# Nanobody designs against a Bacteroidaceae anti-sigma factor antagonist

The target is an anti-sigma factor antagonist from Bacteroidaceae, possibly a single domain of it: MNVAIIQNGEETVAKVDGRLDTLSATELGDSLSAYTCTPQINLVLDCSGLEYISSAGLRILLMLHKSIVSKKGKFILRHLNPEVKSVFDMTGFSQILTLE

The starting nanobody, numbered sequentially along its chain, is: QVQLVESGGGPVEAGGSLRLSCAASGRTSSIKSMAWFRQAPGKEREFLSVLRWSDGSTSIADSVKGRFTMSRDPAKITVYLQMNGLKPEDTAVYYCAASPYNIRFMGGMEELYDDWGQGTQVTVSS

Modelled complex:
Amino acid sequence: MNVAIIQNGEETVAKVDGRLDTLSATELGDSLSAYTCTPQINLVLDCSGLEYISSAGLRILLMLHKSIVSKKGKFILRHLNPEVKSVFDMTGFSQILTLE
Amino acid sequence: QVQLVESGGGPVEAGGSLRLSCAASGRTSSIKSMAWFRQAPGKEREFLSVLRWSDGSTSIADSVKGRFTMSRDPAKITVYLQMNGLKPEDTAVYYCAASPYNIRFMGGMEELYDDWGQGTQVTVSS
């Protein structure tokens, strides 16, 4: 999995490519750890290159969400493809995470 | 903060039944789901059941389906675990947990639960 981070105004945009599974969930968490510690961060995950998500992937997204929200930040996922979006819908994570 | 207190545990003979209760207090308006877990000696914590508060719907783990039933008292923030046909392998500390999320699936993901009880011991003799 590749992660590229760009500042876009007030938003910190992390573009992710590939699969979010057991190994890459750890890598994503490590890559974003500095931003989840930042108070009031506006973190956007650009998922346009995300092809697959496992239960481990959902777990890391939840942990990122809880960390960011606890510091009064915003965590937003954008551009989920229909296949990956259906996993969020089926598992109920569409109601937990902010998807745009 | 939410406080959760489990009760109803204790010794029981194999084949017997127990009903566990979990009462919530404190900031209970934040609770959208409640769950039961257990931890047997030397094992990792195991998901048993989750109840969504909004509609009372439940999901139950395959390992206990048909023997365990989760329910609630809608007048109080209290959930129950009815355990029938108990076996020695059901011996564990049983935990109640509460979540600010409406859980449909993935109830075994412990990170969904912000508050946990101290547990109640269930001991099933052969």
């Amino acid at each position: 999995m590749n992660v590229a981070i760009i500042q876009n105004g007030e938003e910190t945009v992390a573009k992710v490519d590939g699969r979010l599974d057991t190994l890459s969930a750890t890598e994503l968490g490590d890559s974003l750890s500095a931003y989840t510690c930042t108070p009031q961060i506006n973190l956007v995950l650009d998922c346009s290159g995300l092809e697959y998500i496992s239960s481990a992937g959902l777990r890391i997204l939840l942990m990122l969400h809880k960390s960011i929200v606890s510091k009064k930040g915003k965590f937003i996922l954008r551009h989920l493809n229909p296949e990956v979006k259906s996993v969020f819908d089926m598992t109920g994570f569409s109601q937990i995470l902010t998807l745009e | 903060q939410v406080q959760l207190v489990e009760s109803g545990g204790g010794p029981v003979e194999a084949g017997g039944s127990l009903r566990l209760s979990c009462a919530a207090s404190g900031r209970t308006s934040s609770i959208k789901s409640m769950a039961w877990f257990r931890q047997a000696p030397g094992k990792e914590r195991e998901f048993l059941s989750v109840l969504r508060w909004s509609d009372g719907s439940t999901s139950i783990a395959d390992s206990v389906k048909g023997r365990f039933t989760m329910s609630r008292d809608p007048a109080k923030i209290t959930v129950y675990l009815q355990m029938n046909g108990l076996k020695p392998e059901d011996t564990a500390v049983y935990y109640c947990a509460a979540s600010p999320y409406n859980i449909r699936f993935m109830g075994g993901m412990e990170e969904l639960y912000d508050d946990w009880g101290q547990g109640t011991q269930v001991t099933v003799s052969s």

All structures and binding changes described here are computational predictions, and none is confirmed by measurement.

## Design 1: R104K

Q: The binder's R104, in the CDR3 loop, has no steady contact with the target. Does the R104K variant retain, exceed or fall short of the predicted binding of the starting design?

A: It retains it. K104 also makes no lasting contact, so exchanging one long, positive side chain for another probably changes little. The starting design remains the current lead.

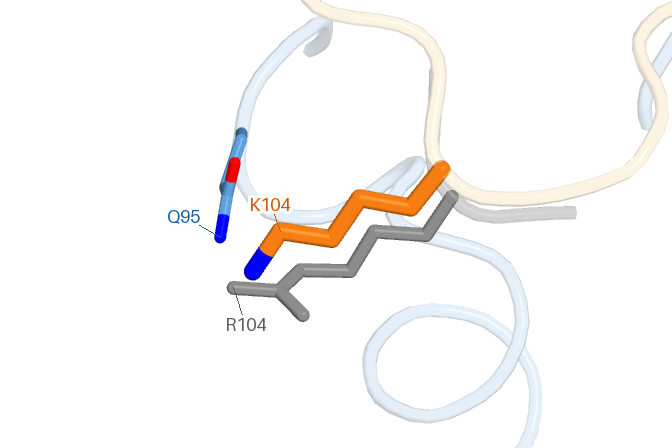
R104K near the target's Q95, with the old side chain in gray, the new one in orange and the target in blue. Here and below, any dashes link polar atoms that lie close in one sampled model; the text goes by what most predictions agree on, which may be fewer bonds.

## Design 2: F105T

Q: The binder's F105, in CDR3, rests against the target's M90 and T91. How does F105T change predicted binding?

A: It boosts it. T105 only grazes those two residues, but the binder's R104 now lies against the target's T91 and G92. Removing the bulky ring may let this stretch of the loop settle closer to the target. F105T is carried forward in the current lead.

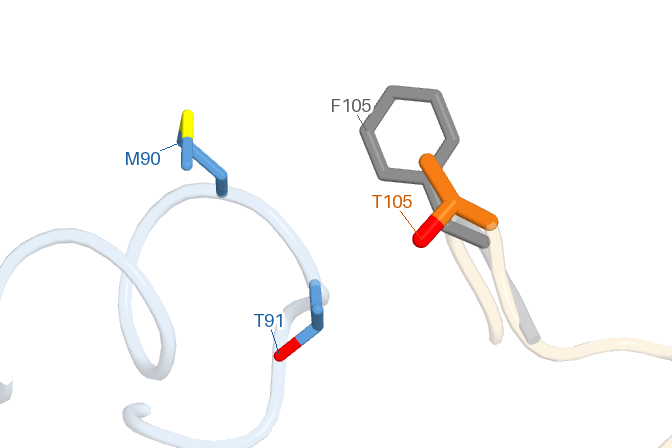
F105T with the target's M90 and T91.

## Design 3: Y101H

Q: The binder's Y101, in CDR3, sits against the target's L62 and I96. Does Y101H improve or worsen predicted binding?

A: It worsens it sharply, and the variant has no reliable placement on the target. Histidine is smaller and more polar than tyrosine, so it probably covers these two hydrophobic helix residues poorly. Y101 stays.

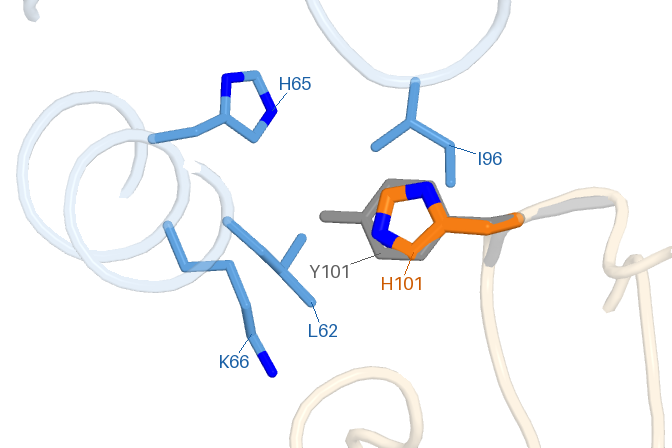
Y101H laid onto the earlier design's pose, with the target's L62, H65, K66 and I96.

## Design 4: E111Y

Q: The binder's E111, in CDR3, touches the target's R59 and M63 and has a backbone hydrogen bond with its K66. Is it true that E111Y would leave predicted binding unaffected?

A: No, binding is expected to drop steeply, and no trustworthy complex emerges. Glutamate's negative charge suits a site flanked by arginine and lysine, and a neutral ring likely forfeits that attraction. The mutation is dropped.

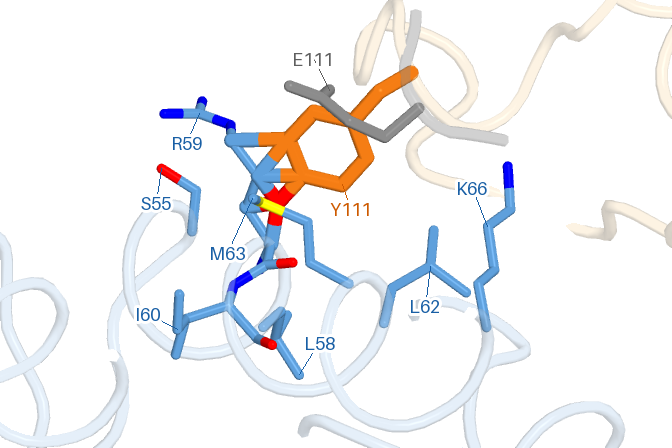
E111Y among target residues including R59, L62, M63 and K66.

## Design 5: N102R

Q: The binder's N102, in CDR3, makes no stable contact with the target. Where does the N102R variant land relative to the current lead?

A: Above it in predicted binding. R102 has no steady partner on the target either, so the contacts do not explain the gain. The current lead now carries F105T and N102R.

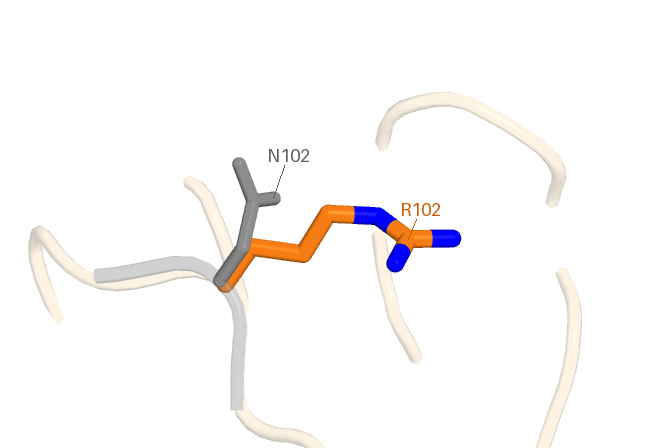
N102R, with no target residue close enough to be drawn.

## Design 6: Y101H

Q: With R102 now beside it, the binder's Y101 still leans on the target's L62 and I96. In this setting, does Y101H retain, exceed or fall short of the current lead's predicted binding?

A: It falls far short, again with no dependable pose. The new neighbor does not rescue histidine, which suggests that the hydrophobic patch needs the larger ring in either background. The current lead is unchanged.

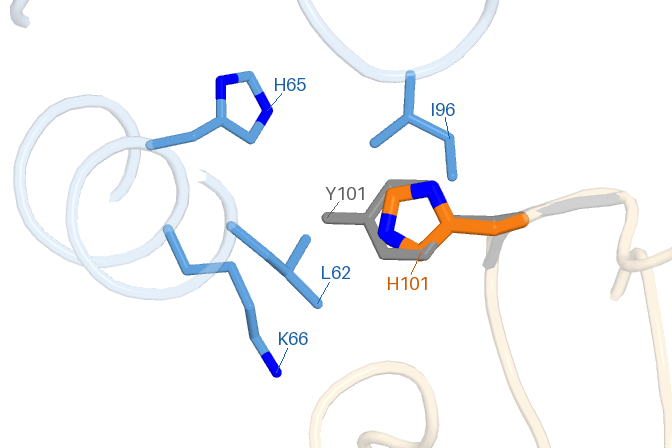
Y101H superimposed on the earlier design's pose, near the target's L62, H65, K66 and I96.

## Design 7: D114M

Q: The binder's D114, toward the end of CDR3, forms a salt bridge with the target's K66. What does D114M do to predicted binding?

A: It erodes it severely, leaving the nanobody's position on the target uncertain. Methionine has no charge to pair with lysine, so loss of the salt bridge is the likely cause. D114 is kept.

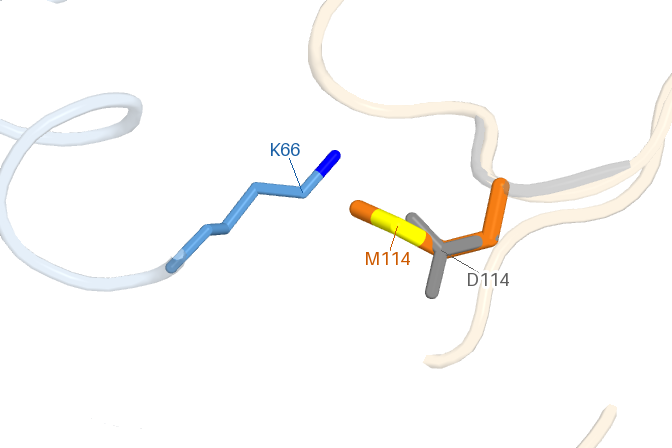
D114M laid onto the earlier design's pose, with the target's K66.

## Design 8: Y101A

Q: The ring of the binder's Y101 covers the target's L62 and I96. Is Y101A expected to improve or worsen binding?

A: It is expected to worsen it greatly, and no convincing binding arrangement is found. Alanine is nonpolar but probably too short to reach the patch. Taken with histidine, this suggests that the position needs a broad hydrophobic surface. The tyrosine remains.

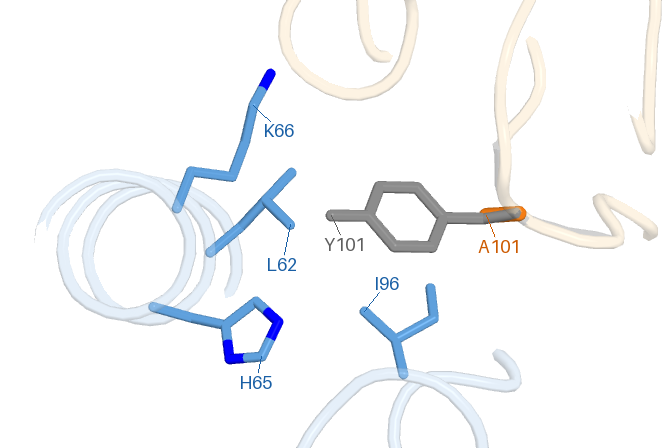
Y101A placed on the earlier design's pose, with the target's L62, H65, K66 and I96.

## Design 9: T105W

Q: The binder's T105 only brushes the target's M90 and T91. Would T105W leave predicted binding as it is?

A: No, predicted binding falls a long way. W105 hydrogen-bonds to the backbone of the target's M90 and presses against T91, but the binder's R104 loses its contact with the target's G92. As with the original phenylalanine, a large ring may keep the loop from seating well, at a cost the new contacts do not repay. T105 stays.

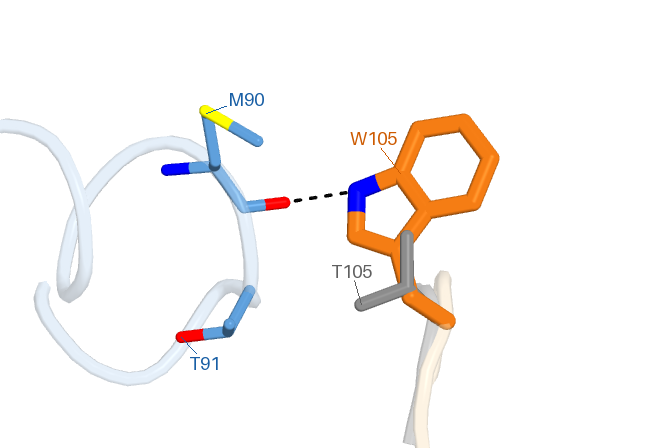
T105W with the target's M90 and T91.

## Design 10: M106S

Q: The binder's M106, in CDR3, nestles against the target's S55, T91 and F93. Where does M106S stand relative to the current lead?

A: Far below it in predicted binding, with no well-defined complex. Methionine's long, flexible, nonpolar side chain can mold itself against a ring such as F93, whereas a short, polar serine probably leaves that space empty. M106 is retained.

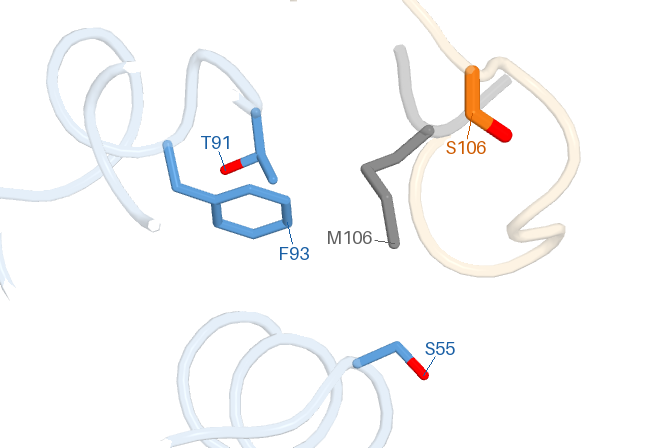
M106S laid onto the earlier design's pose, with the target's S55, T91 and F93.

## Design 11: E111S

Q: In the current lead, the binder's E111 touches the target's R59 and M63, forms a salt bridge with R59 and has a backbone hydrogen bond with K66. Does E111S match, exceed or fall short of that design's predicted binding?

A: It falls short by a wide margin, and the pose becomes unreliable. A small neutral residue fares badly here just as a large one does, which points to the missing negative charge as the likely shared cause. E111 stays.

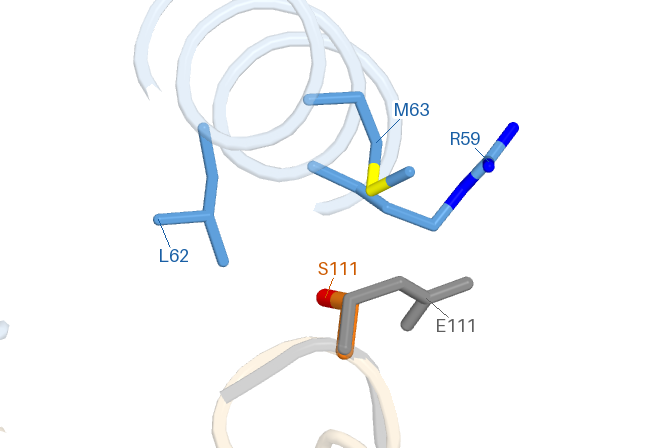
E111S superimposed on the earlier design's pose, with the target's R59, L62 and M63.

## Design 12: L112S

Q: The binder's L112, in CDR3, lies against the target's L62. How does L112S alter predicted binding?

A: It erodes it badly, and the nanobody cannot be placed with confidence. Two leucines in contact shield each other from water, and serine is probably too small and polar to do that job. The mutation is not kept.

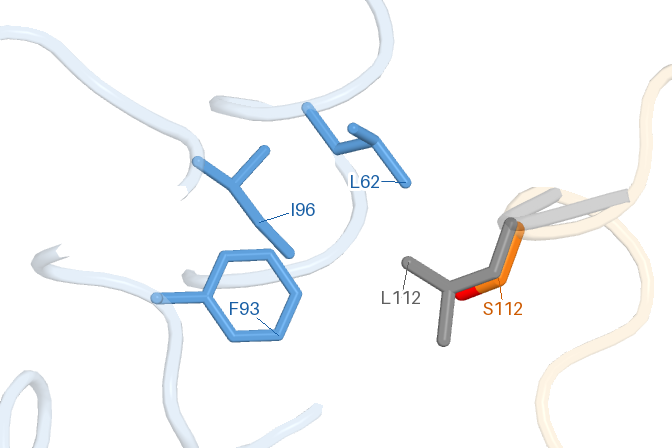
L112S laid onto the earlier design's pose, with the target's L62, F93 and I96.

## Design 13: D114P

Q: The binder's D114 pairs its negative charge with the target's K66. Does D114P make predicted binding better or worse?

A: Much worse, with no credible pose. Like methionine, proline cannot form the salt bridge, which is the simplest explanation for both results. Its rigid ring may also distort the loop's backbone. The current lead keeps D114.

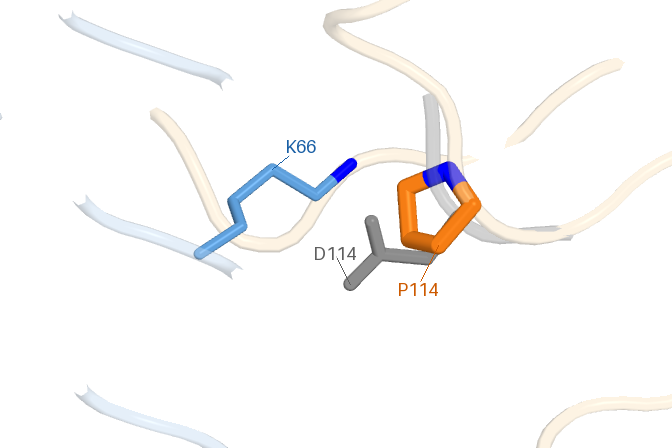
D114P placed on the earlier design's pose, with the target's K66.

## Design 14: I103V

Q: The binder's I103, in CDR3, has no lasting contact with the target. Is it true that I103V would leave predicted binding unaffected?

A: No, binding is predicted to rise. V103 is one carbon smaller and likewise makes no steady contact, so the contacts offer no explanation. I103V joins F105T and N102R in the current lead.

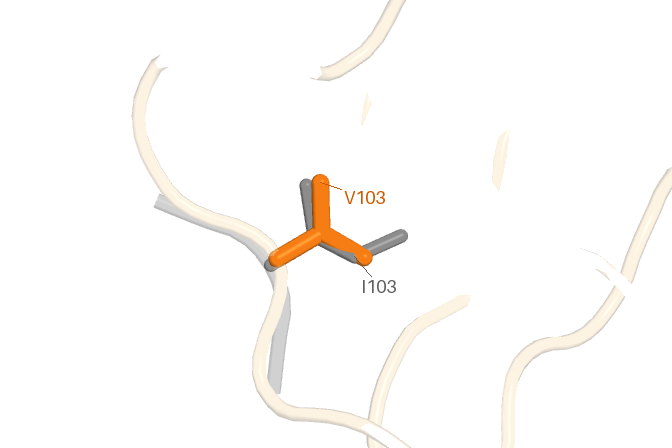
I103V, with no target residue near enough to be drawn.

## Design 15: L112N

Q: In the updated lead, the binder's L112 still meets the target's L62. Where does L112N land relative to that design?

A: Far below it in predicted binding, and its placement is unresolved. Asparagine is close to leucine in size, but its polar amide is a poor partner for a hydrocarbon side chain. Restoring bulk alone does not seem to be enough. L112 stays.

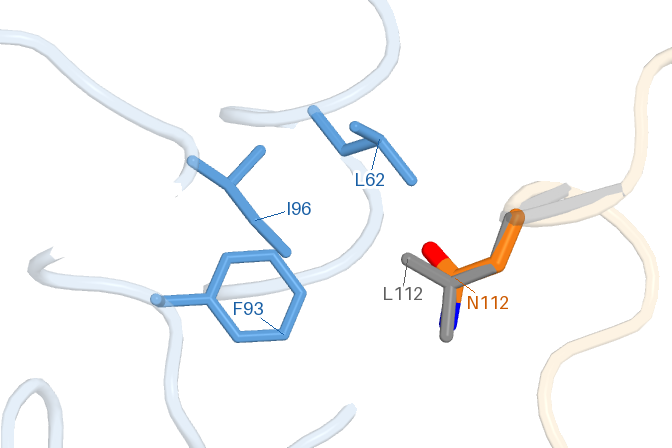
L112N laid onto the earlier design's pose, with the target's L62, F93 and I96.

## Design 16: L112I

Q: The binder's L112 makes a nonpolar contact with the target's L62. Does L112I retain, exceed or fall short of the current lead's predicted binding?

A: It falls far short, without a reliable pose. Isoleucine matches leucine in size and hydrophobic character but branches closer to the backbone. Together with serine and asparagine, it suggests that this site depends on leucine's shape as well as its chemistry. The current lead stands.

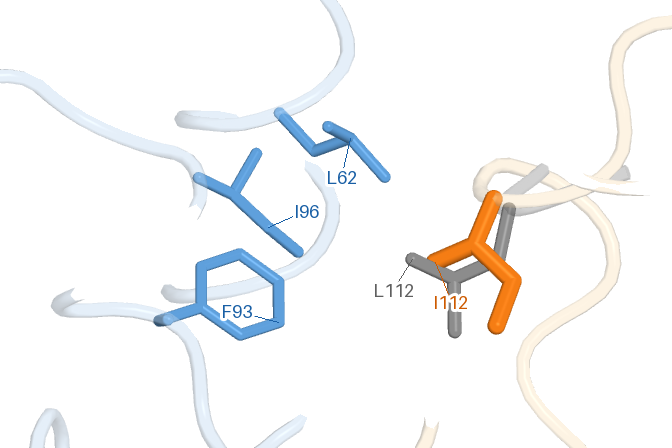
L112I with the target's L62, F93 and I96.

## Design 17: T105K

Q: The binder's T105 makes only glancing contact with the target's M90 and T91. How does T105K change predicted binding?

A: It erodes it heavily, although K105 does rest against the target's M90. Phenylalanine, tryptophan and lysine all make fuller contact here than threonine and all fare worse, so this spot probably has little room for a long or bulky side chain. T105 is kept.

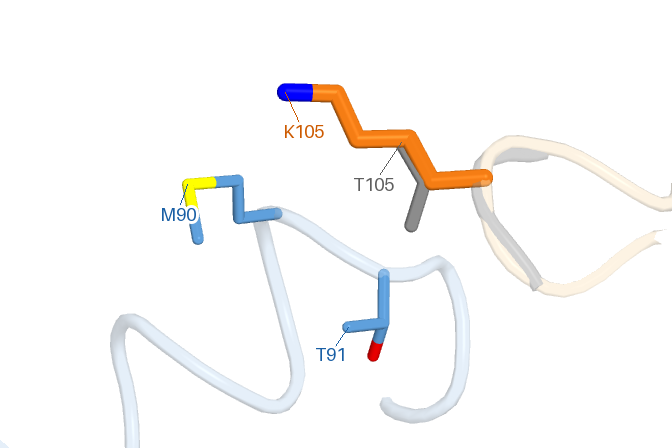
T105K with the target's M90 and T91.

## The best design

The best design carries N102R, I103V and F105T, and its predicted binding is far better than that of the starting nanobody. Its sequence is: QVQLVESGGGPVEAGGSLRLSCAASGRTSSIKSMAWFRQAPGKEREFLSVLRWSDGSTSIADSVKGRFTMSRDPAKITVYLQMNGLKPEDTAVYYCAASPYRVRTMGGMEELYDDWGQGTQVTVSS

Its interface is modelled with confidence and is carried by CDR3. The original contacts of the binder's Y101, M106, M109, E111, L112 and D114 are all present. The binder's R104 now also lies against the target's T91 and G92 and hydrogen-bonds to the backbone of D89.

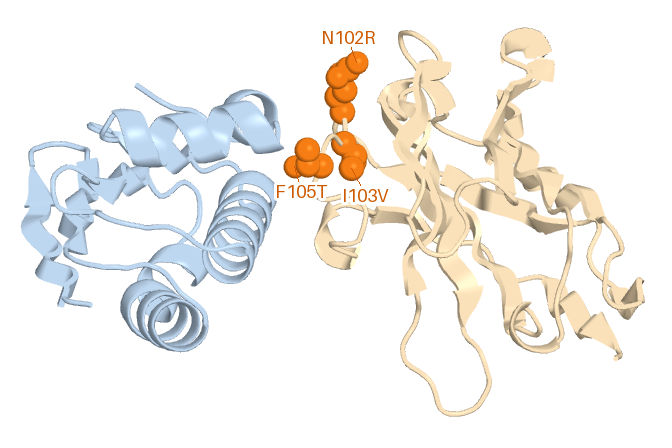
The whole final complex, with the target in pale blue, the binder in pale orange and the side chains that differ from the start as orange spheres.

## What this target wants from a binder

The predictions favor close-fitting hydrophobic side chains against the target's helices: tyrosine at binder position 101 for L62 and I96, methionine at 106 for S55, T91 and F93, and leucine at 112 for L62. The binder's M109 also covers the target's L58, R59 and F93, though it is never mutated. The predictions likewise favor negative charges facing the target's basic residues, with glutamate at binder position 111 for R59 and aspartate at 114 for K66.

Near the target's M90 and T91, they favor a small residue such as threonine at binder position 105, which seems to let R104 engage. Lysine at 104 looks neutral, but it is tried only before that position makes contact. Arginine at 102 and valine at 103 are favored for reasons the contacts do not reveal.

The changes to avoid, on these predictions, are smaller or more polar residues at binder positions 101, 106 and 112, even a change of branching at 112, loss of the negative charge at 111 or 114, and long or bulky side chains at 105.